Reading a RelE surface through one nanobody

Look first at Tyr39 of the target. It is an aromatic residue on an exposed loop, and a large share of the binder gathers around it. What does such a residue ask of the protein that covers it? Keep that question in mind, because nearly every substitution below touches it directly or sits close by.

The target is RelE from Clostridia, the mRNA-degrading toxin of the RelBE toxin-antitoxin system; the chain shown may be one domain of it. The binder is a nanobody, a single antibody domain that makes contact mostly through three loops, CDR1, CDR2 and CDR3. Residues are numbered sequentially along each chain shown, not by an antibody scheme. Both the structures and the outcomes here are computed, the outcomes by scoring modelled interfaces, and nothing has been measured.

Target sequence: MYKILPLKKKIEKSIRELPPAYRNKLKDAFQEIETSPYYHPTGKISPFKGNLKHLGWHYDLSDNYRIHYEIDEATKEITITYIGPHPKYK

Starting binder sequence: QVQLQESGGGLVQPGGSLRLSCAASGDISSINGMGWYRQSPGKQRELVATIHDNGFTYHVYSVKGRFTISRENAKNAWYLQMNSLKPEDTGVYYCHALLKGRRSSWGQGTQVTVSS

A model of the two together, with the target as the first chain:
Amino acid sequence: MYKILPLKKKIEKSIRELPPAYRNKLKDAFQEIETSPYYHPTGKISPFKGNLKHLGWHYDLSDNYRIHYEIDEATKEITITYIGPHPKYK
Amino acid sequence: QVQLQESGGGLVQPGGSLRLSCAASGDISSINGMGWYRQSPGKQRELVATIHDNGFTYHVYSVKGRFTISRENAKNAWYLQMNSLKPEDTGVYYCHALLKGRRSSWGQGTQVTVSS
């Protein structure tokens, strides 16, 4: 069983700034991440690829909003590193 | 569209081995990850192992060390090697593909029965 570590101050601020609809989804999203952080059957979870792979994993709240996280497999601990709008990458 | 076809299931004694295959057809380039799930009678379908297109693999605790997920690049096929099988491994095994655009596809399933 994986466990999300206490959220950093920056992440707590990001949550308060989320639209209410996405804020309401976070409890279920965190539970899904803790239950299965490497694979989601509807495709919400993917690893970062290429030169970004050191960033870990992302969970898609929607087309527009994401959670980024890193996993310490030895301790089964998860660090949330970003919650917010989808970064504009091409 | 992606179609998945499992094969390799069957009846085996405890301690035995089986190799499941998942052959993909259709829009193969859209596949960015694969998982094997299983469903025992009266239970919900559960993840067994996954492999992403970056080569990352994960096996759930109950099968780690006994099962190995793999991919054969030349054949667009994925495998689940199942060793040291136990009665609790009995169930229908499904392959599942993650597709671009957060779409997915399921295979039809193959029965694995581990019994004396």

In the starting model, the binder's Gly35, Tyr37, Leu47, Thr50, His96 and Leu98 all meet target Tyr39. Around that center, binder Phe56 and Tyr58 cover target Tyr38, binder His52 reaches Pro47 and Trp57, binder Asp53 pairs with target Lys49, and binder Arg102 pairs with target Asp60 and Asp63. Each candidate is compared with the parent sequence, meaning the best design so far.

1. Will M34L + Y58D + L98D let the binder engage the target more strongly? No, far less strongly, by prediction, and the parent sequence stays. In the parent, CDR1 Met34 only grazes target Tyr39, CDR2 Tyr58 rests on target Tyr38, and CDR3 Leu98 rests on Tyr39. With the three changes the model finds no placement it can trust, so the new contacts are unknown. A likely reason is that two acidic side chains replace two that offered nonpolar or aromatic surface to tyrosines, though the trio cannot be separated.

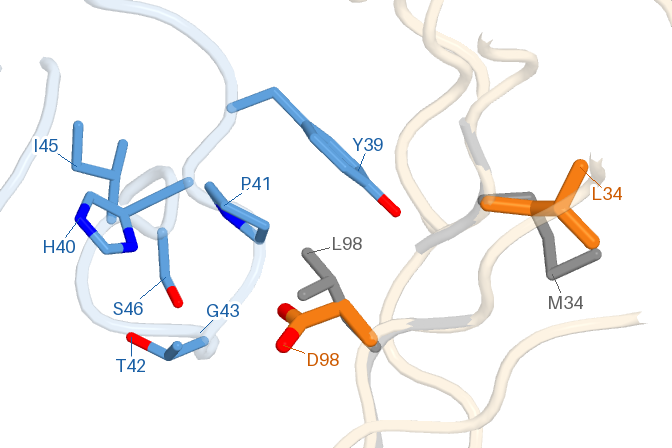
The M34L and L98D substitutions laid onto the parent's pose, with the old side chains gray, the new ones orange and target residues, including Tyr39 and Pro41, blue. Here and below, any dashes link polar atoms that lie close in one sampled model; the text counts only contacts that most of the models share.

2. Would the L98A variant be preferred over the parent sequence? No; neither is predicted to bind better, so the parent sequence stays. Ala98 still touches target Tyr39 and adds a hydrogen bond to it from its own backbone. Elsewhere, binder Gly33 gains a backbone hydrogen bond to Tyr39, His52 now touches Tyr39, and Arg102 touches target Ser62. Perhaps these gains offset the nonpolar surface lost with the smaller side chain.

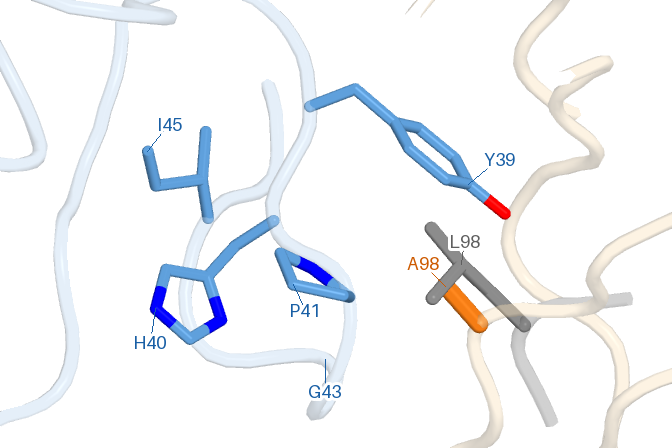
The L98A substitution in CDR3, near target residues Tyr39, Pro41 and Gly43.

3. Is the interaction with the target likely to be reinforced by G35Y? No, it is likely badly undermined, and the parent sequence stays. Gly35, in CDR1, has no side chain and gives target Tyr39 a backbone hydrogen bond. Tyr35 leaves the model without a dependable arrangement, so its contacts cannot be read. The probable trouble is size: a large aromatic ring now has to fit where there was none.

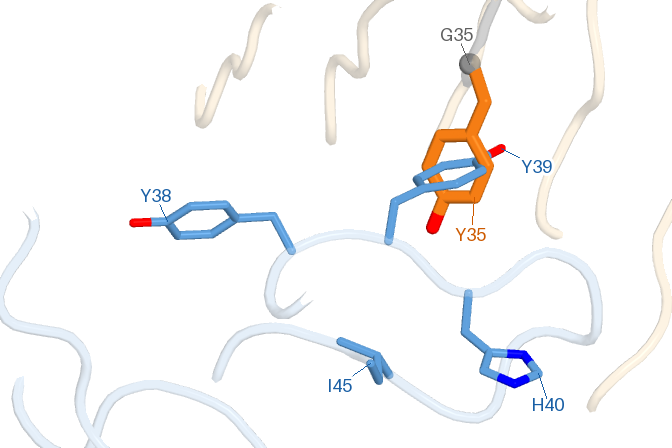
The G35Y substitution laid onto the parent's pose, beside target residues Tyr38 and Tyr39.

4. Will G35R + N54F let the binder engage the target more strongly? No, much less strongly, according to the model, and neither change is kept. The first swaps that same glycine for a long, charged side chain. The second puts an aromatic ring in CDR2 where Asn54 merely skims target Pro47 and Phe48. Again no credible interface emerges. Bulk at position 35 may be the cause, as it may be for tyrosine, but the share owed to N54F stays unknown.

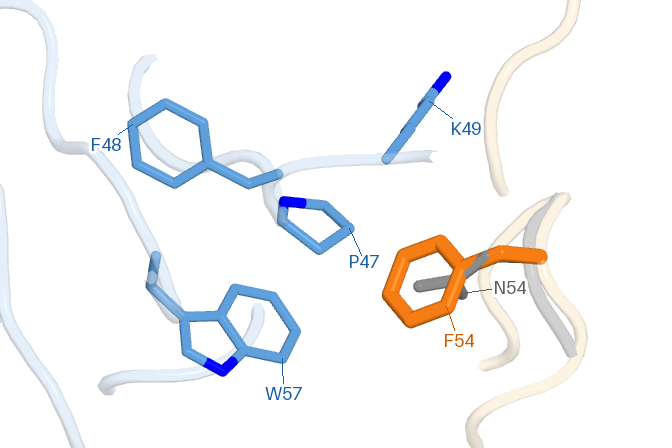
The N54F substitution laid onto the parent's pose, near target residues Pro47, Phe48 and Lys49.

5. Would the L98I variant be preferred over the parent sequence? No, the parent is predicted to bind far better, and it stays. This may surprise you, since isoleucine has the same size and greasiness as leucine. Yet the contact between Leu98 and target Tyr39 is replaced by a model with no reliable pose. The contacts therefore do not explain the loss; one guess is that isoleucine's different branching matters here.

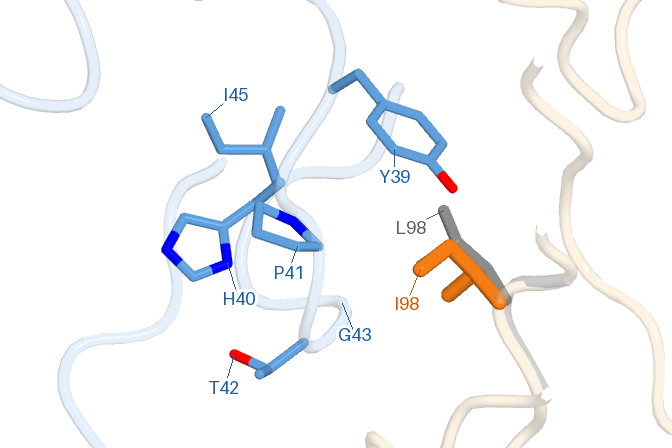
The L98I substitution in CDR3, near target residues Tyr39, Pro41 and Gly43.

6. Is the interaction likely to be reinforced by T50R + L98S? No, likely undermined, and severely, so the parent sequence stays. Thr50 in CDR2 and Leu98 in CDR3 both touch target Tyr39. The candidate puts a long positive charge at one position and a small polar group at the other, and the interface can no longer be modelled with confidence. Both changes take nonpolar surface away from Tyr39 or crowd it with charge, which may be the problem, but nothing here tells us which one matters more.

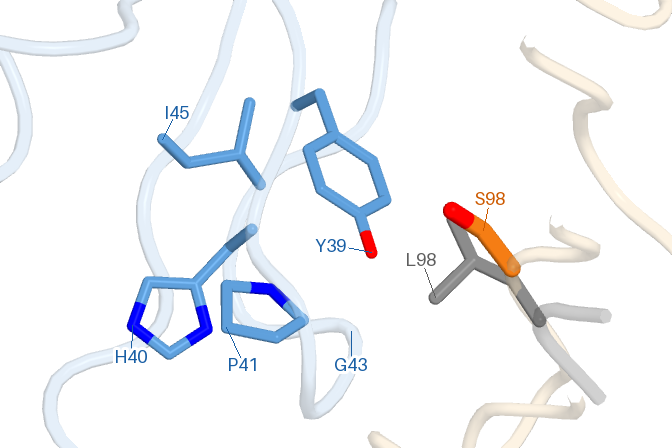
The L98S substitution in CDR3, near target residues Tyr39, His40 and Gly43.

7. Will G33A let the binder engage the target more strongly? Yes, more strongly, by prediction, and G33A is carried forward. Gly33, in CDR1, comes only marginally close to target Tyr39, whereas Ala33 makes real contact with it. Binder Leu98 also reaches target Gly43. The plausible reading is that one small methyl group adds nonpolar surface against the tyrosine without demanding much room.

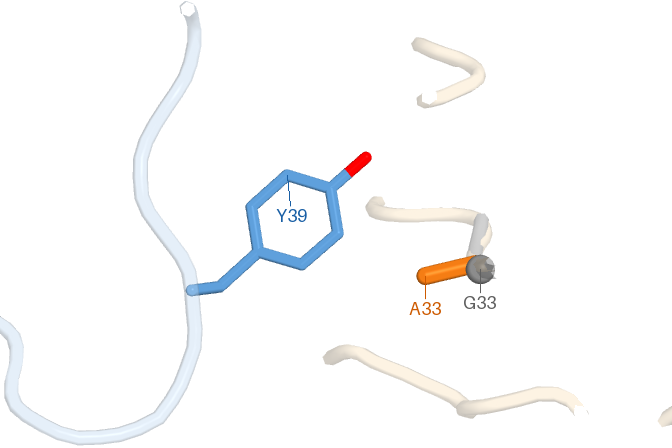
The G33A substitution in CDR1, beside target Tyr39.

8. Would the D53T + F56W variant be preferred over the parent sequence? No, the parent is predicted to bind much better, and it stays. Both positions are in CDR2. Asp53 forms a salt bridge with target Lys49, and Phe56 lies against target Tyr38 and Trp57. The altered pair yields no convincing pose. Threonine carries no charge, so it cannot pair with the lysine, and that may contribute; whether the larger tryptophan also hurts is left open.

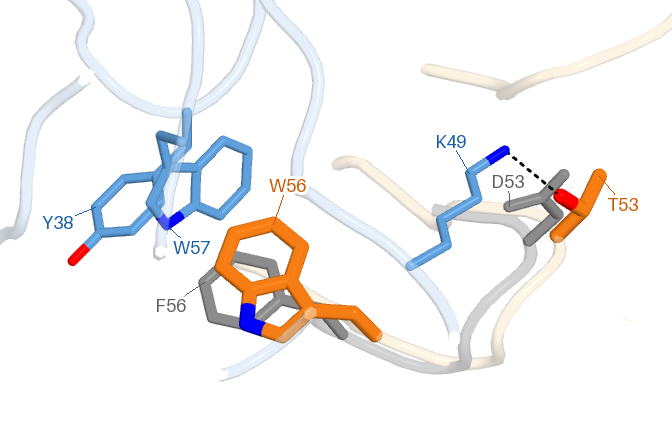
The D53T and F56W substitutions in CDR2, near target residues Tyr38, Lys49 and Trp57.

9. Is the interaction likely to be reinforced by L98N? Yes, likely reinforced, and L98N joins the parent sequence. Asn98 keeps the contacts with target Tyr39 and Gly43 that Leu98 had, and its side chain adds hydrogen bonds to the backbone of target His40 and Gly43. Binder Arg102 also touches target Asp63. It seems that a polar side chain of moderate size can use the exposed backbone of this loop while still covering the tyrosine.

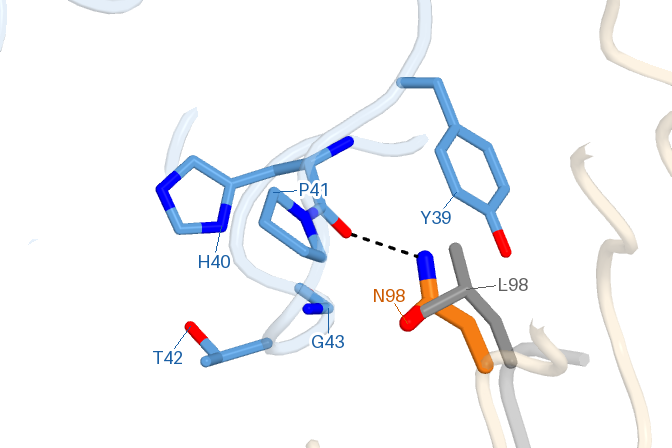
The L98N substitution in CDR3, near target residues Tyr39, His40 and Gly43.

10. Will M34V + T57R + S104T let the binder engage the target more strongly? Yes, more strongly, in the model's estimate, and all three are carried forward. Residue 34 grazes target Tyr39 before and after, and residue 57, in CDR2, has no steady contact either way. In CDR3, Ser104 gives up a side-chain hydrogen bond to the backbone of target Pro41, and Thr104 touches target Thr42 instead. Binder Arg102 gains contact with target Asp60. Threonine's extra methyl may help, but the gain belongs to the set.

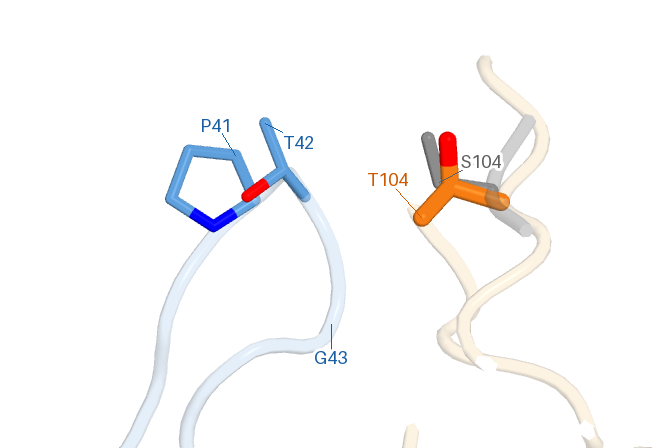
The S104T substitution in CDR3, near target residues Pro41, Thr42 and Gly43.

11. Would the N32D + V34M + N98L variant be preferred over the parent sequence? No, the parent is predicted to bind better, and it stays. In CDR1, residue 32 remains at the fringe of target Lys49 despite its new negative charge, and residue 34 still only brushes Tyr39. The visible change is at 98: Leu98 touches Tyr39 but lacks the backbone hydrogen bond to Tyr39 and the side-chain hydrogen bond to the backbone of His40 that Asn98 makes. Losing that polar contact probably costs something, although three changes arrive together.

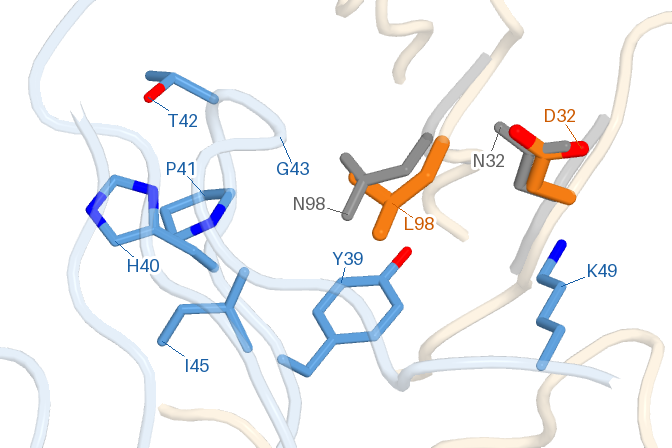
The N32D and N98L substitutions, near target residues Tyr39, His40 and Lys49.

12. Is the interaction likely to be reinforced by G35A + N54T? Yes, likely reinforced, and both changes enter the parent sequence. At 35, a backbone hydrogen bond to target Tyr39 gives way to side-chain contact with the same residue. At 54, a faint approach to target Pro47 becomes contact with target Lys49. Small side chains seem to add surface at both places without crowding, but the two contributions cannot be told apart.

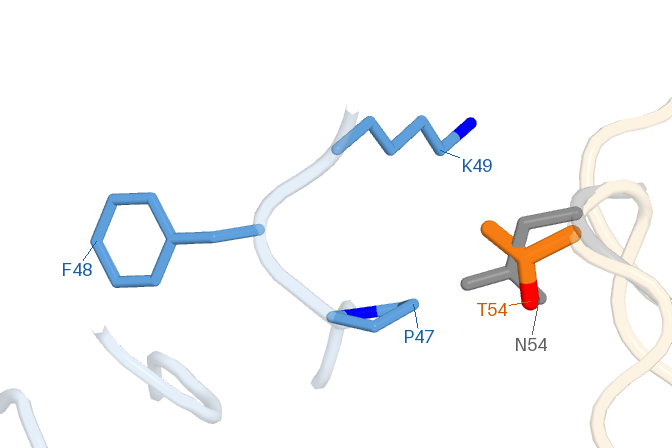
The N54T substitution in CDR2, near target residues Pro47, Phe48 and Lys49.

13. Will H96V + A97Y + T104W let the binder engage the target more strongly? No, far less strongly, by prediction, and the parent sequence stays. His96 is the busiest residue of CDR3: it touches target Tyr39 and Pro41, and hydrogen-bonds to Tyr39 and to the backbone of Pro41. Ala97 scarcely meets Tyr39, and Thr104 touches Thr42. With all three replaced, no pose can be trusted. Valine's side chain cannot form hydrogen bonds, a likely part of the loss, while the two added aromatic rings remain possible culprits too.

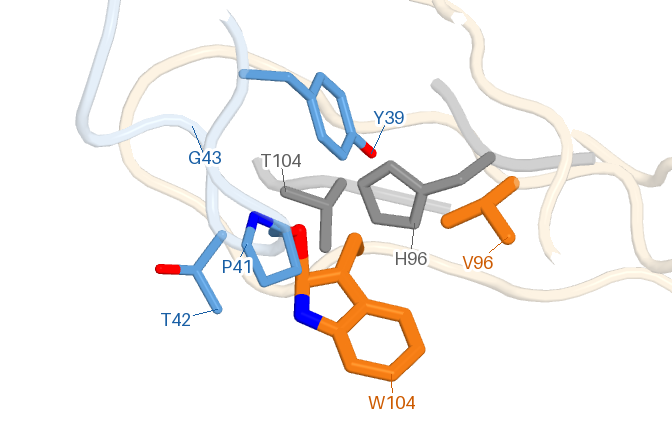
The H96V and T104W substitutions in CDR3, near target residues Tyr39, Pro41 and Thr42.

14. Would the N98P variant be preferred over the parent sequence? No, the parent is predicted to bind better, and it stays. Pro98 still touches target Tyr39 and Gly43, and adds Thr42, but the hydrogen bonds to Tyr39 and to the backbone of His40 are gone. Binder Arg102 shifts as well: it loses its salt bridge with target Asp63 and its contact with Asp60, and turns toward Thr42, Gly43 and Lys44. Proline's side chain has no polar group to replace asparagine's, which probably explains part of the loss.

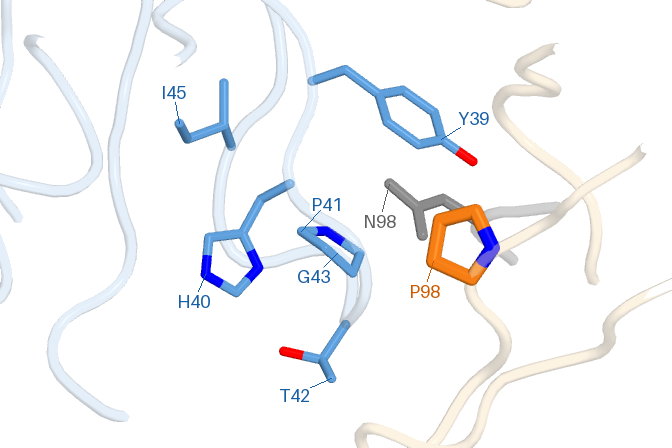
The N98P substitution in CDR3, near target residues Tyr39, His40 and Gly43.

15. Is the interaction likely to be reinforced by Y58V? No, likely undermined, and the parent sequence stays. Both Tyr58 and Val58, in CDR2, touch target Tyr38, so the list of contacts barely changes. The inference must rest on the side chain itself: valine is smaller and not aromatic, and so probably offers Tyr38 less surface.

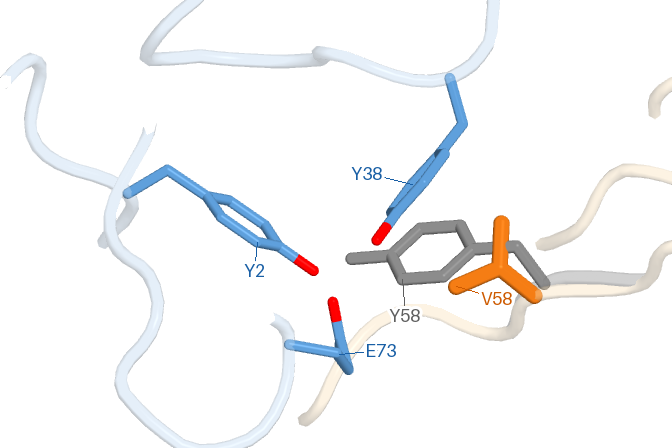
The Y58V substitution in CDR2, near target residues Tyr2, Tyr38 and Glu73.

16. Will A35P + Y58F let the binder engage the target more strongly? No, much less strongly, the model expects, and the parent sequence stays. Pro35 still touches target Tyr39, and Phe58 still touches target Tyr38. Binder His96 loses its backbone hydrogen bond to Tyr39, while Asn98 gains a hydrogen bond to that tyrosine. So modest an exchange does not account for so large a drop. Proline's rigidity might disturb CDR1, but the pair cannot be split.

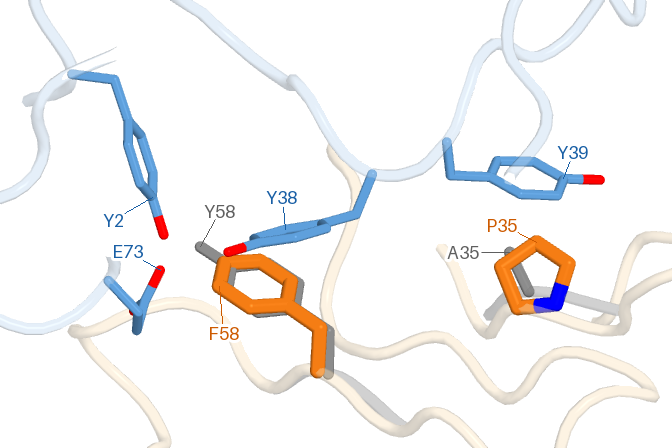
The A35P and Y58F substitutions, near target residues Tyr38 and Tyr39.

The best design overall is therefore the parent sequence as it stood after G35A + N54T. It carries G33A, M34V, G35A, N54T, T57R, L98N and S104T, and is predicted to bind far better than the starting design.

Final binder sequence: QVQLQESGGGLVQPGGSLRLSCAASGDISSINAVAWYRQSPGKQRELVATIHDTGFRYHVYSVKGRFTISRENAKNAWYLQMNSLKPEDTGVYYCHANLKGRRTSWGQGTQVTVSS

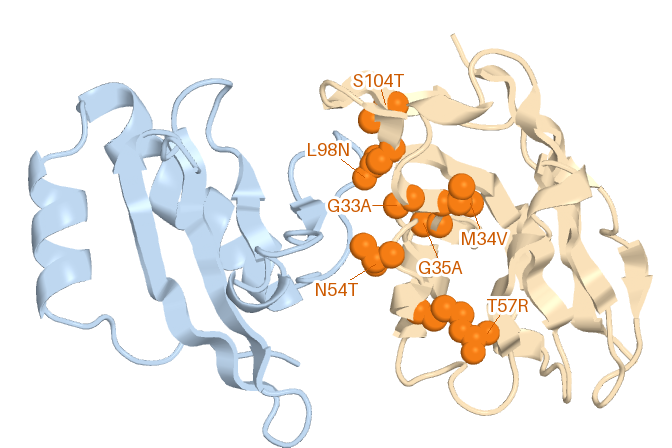
The whole final complex, with the target pale blue, the binder pale orange and the side chains that differ from the start shown as orange spheres.

So what does this target want from a binder? Above all, the predictions favor close cover for target Tyr39. At binder positions 33 and 35, that means small side chains. Alanine helps on its own at 33; at 35 it is part of a successful pair, while tyrosine alone fails badly and arginine and proline fail in company.

Position 98 favors asparagine, which touches Tyr39 and also hydrogen-bonds to the neighboring loop backbone. Alanine merely matches the original leucine, isoleucine does far worse, and proline falls short of asparagine. Aspartate and serine appear only in failed combinations, so polarity alone is no guarantee.

Around this center, the predictions favor keeping Tyr58 against target Tyr38, since valine alone is a step down. They also give reason to keep His96 for its hydrogen bonds, Asp53 for target Lys49 and Phe56 for Tyr38 and Trp57, though each of these was changed only alongside others. Arg102, never changed, supplies positive charge to target Asp60 and Asp63. Threonine suits positions 54 and 104 within successful sets, while large aromatic rings there appear only in failed ones.

What should you avoid? Bulk at position 35 above all, and, more tentatively, acidic side chains facing the tyrosines and the loss of charges that already have partners.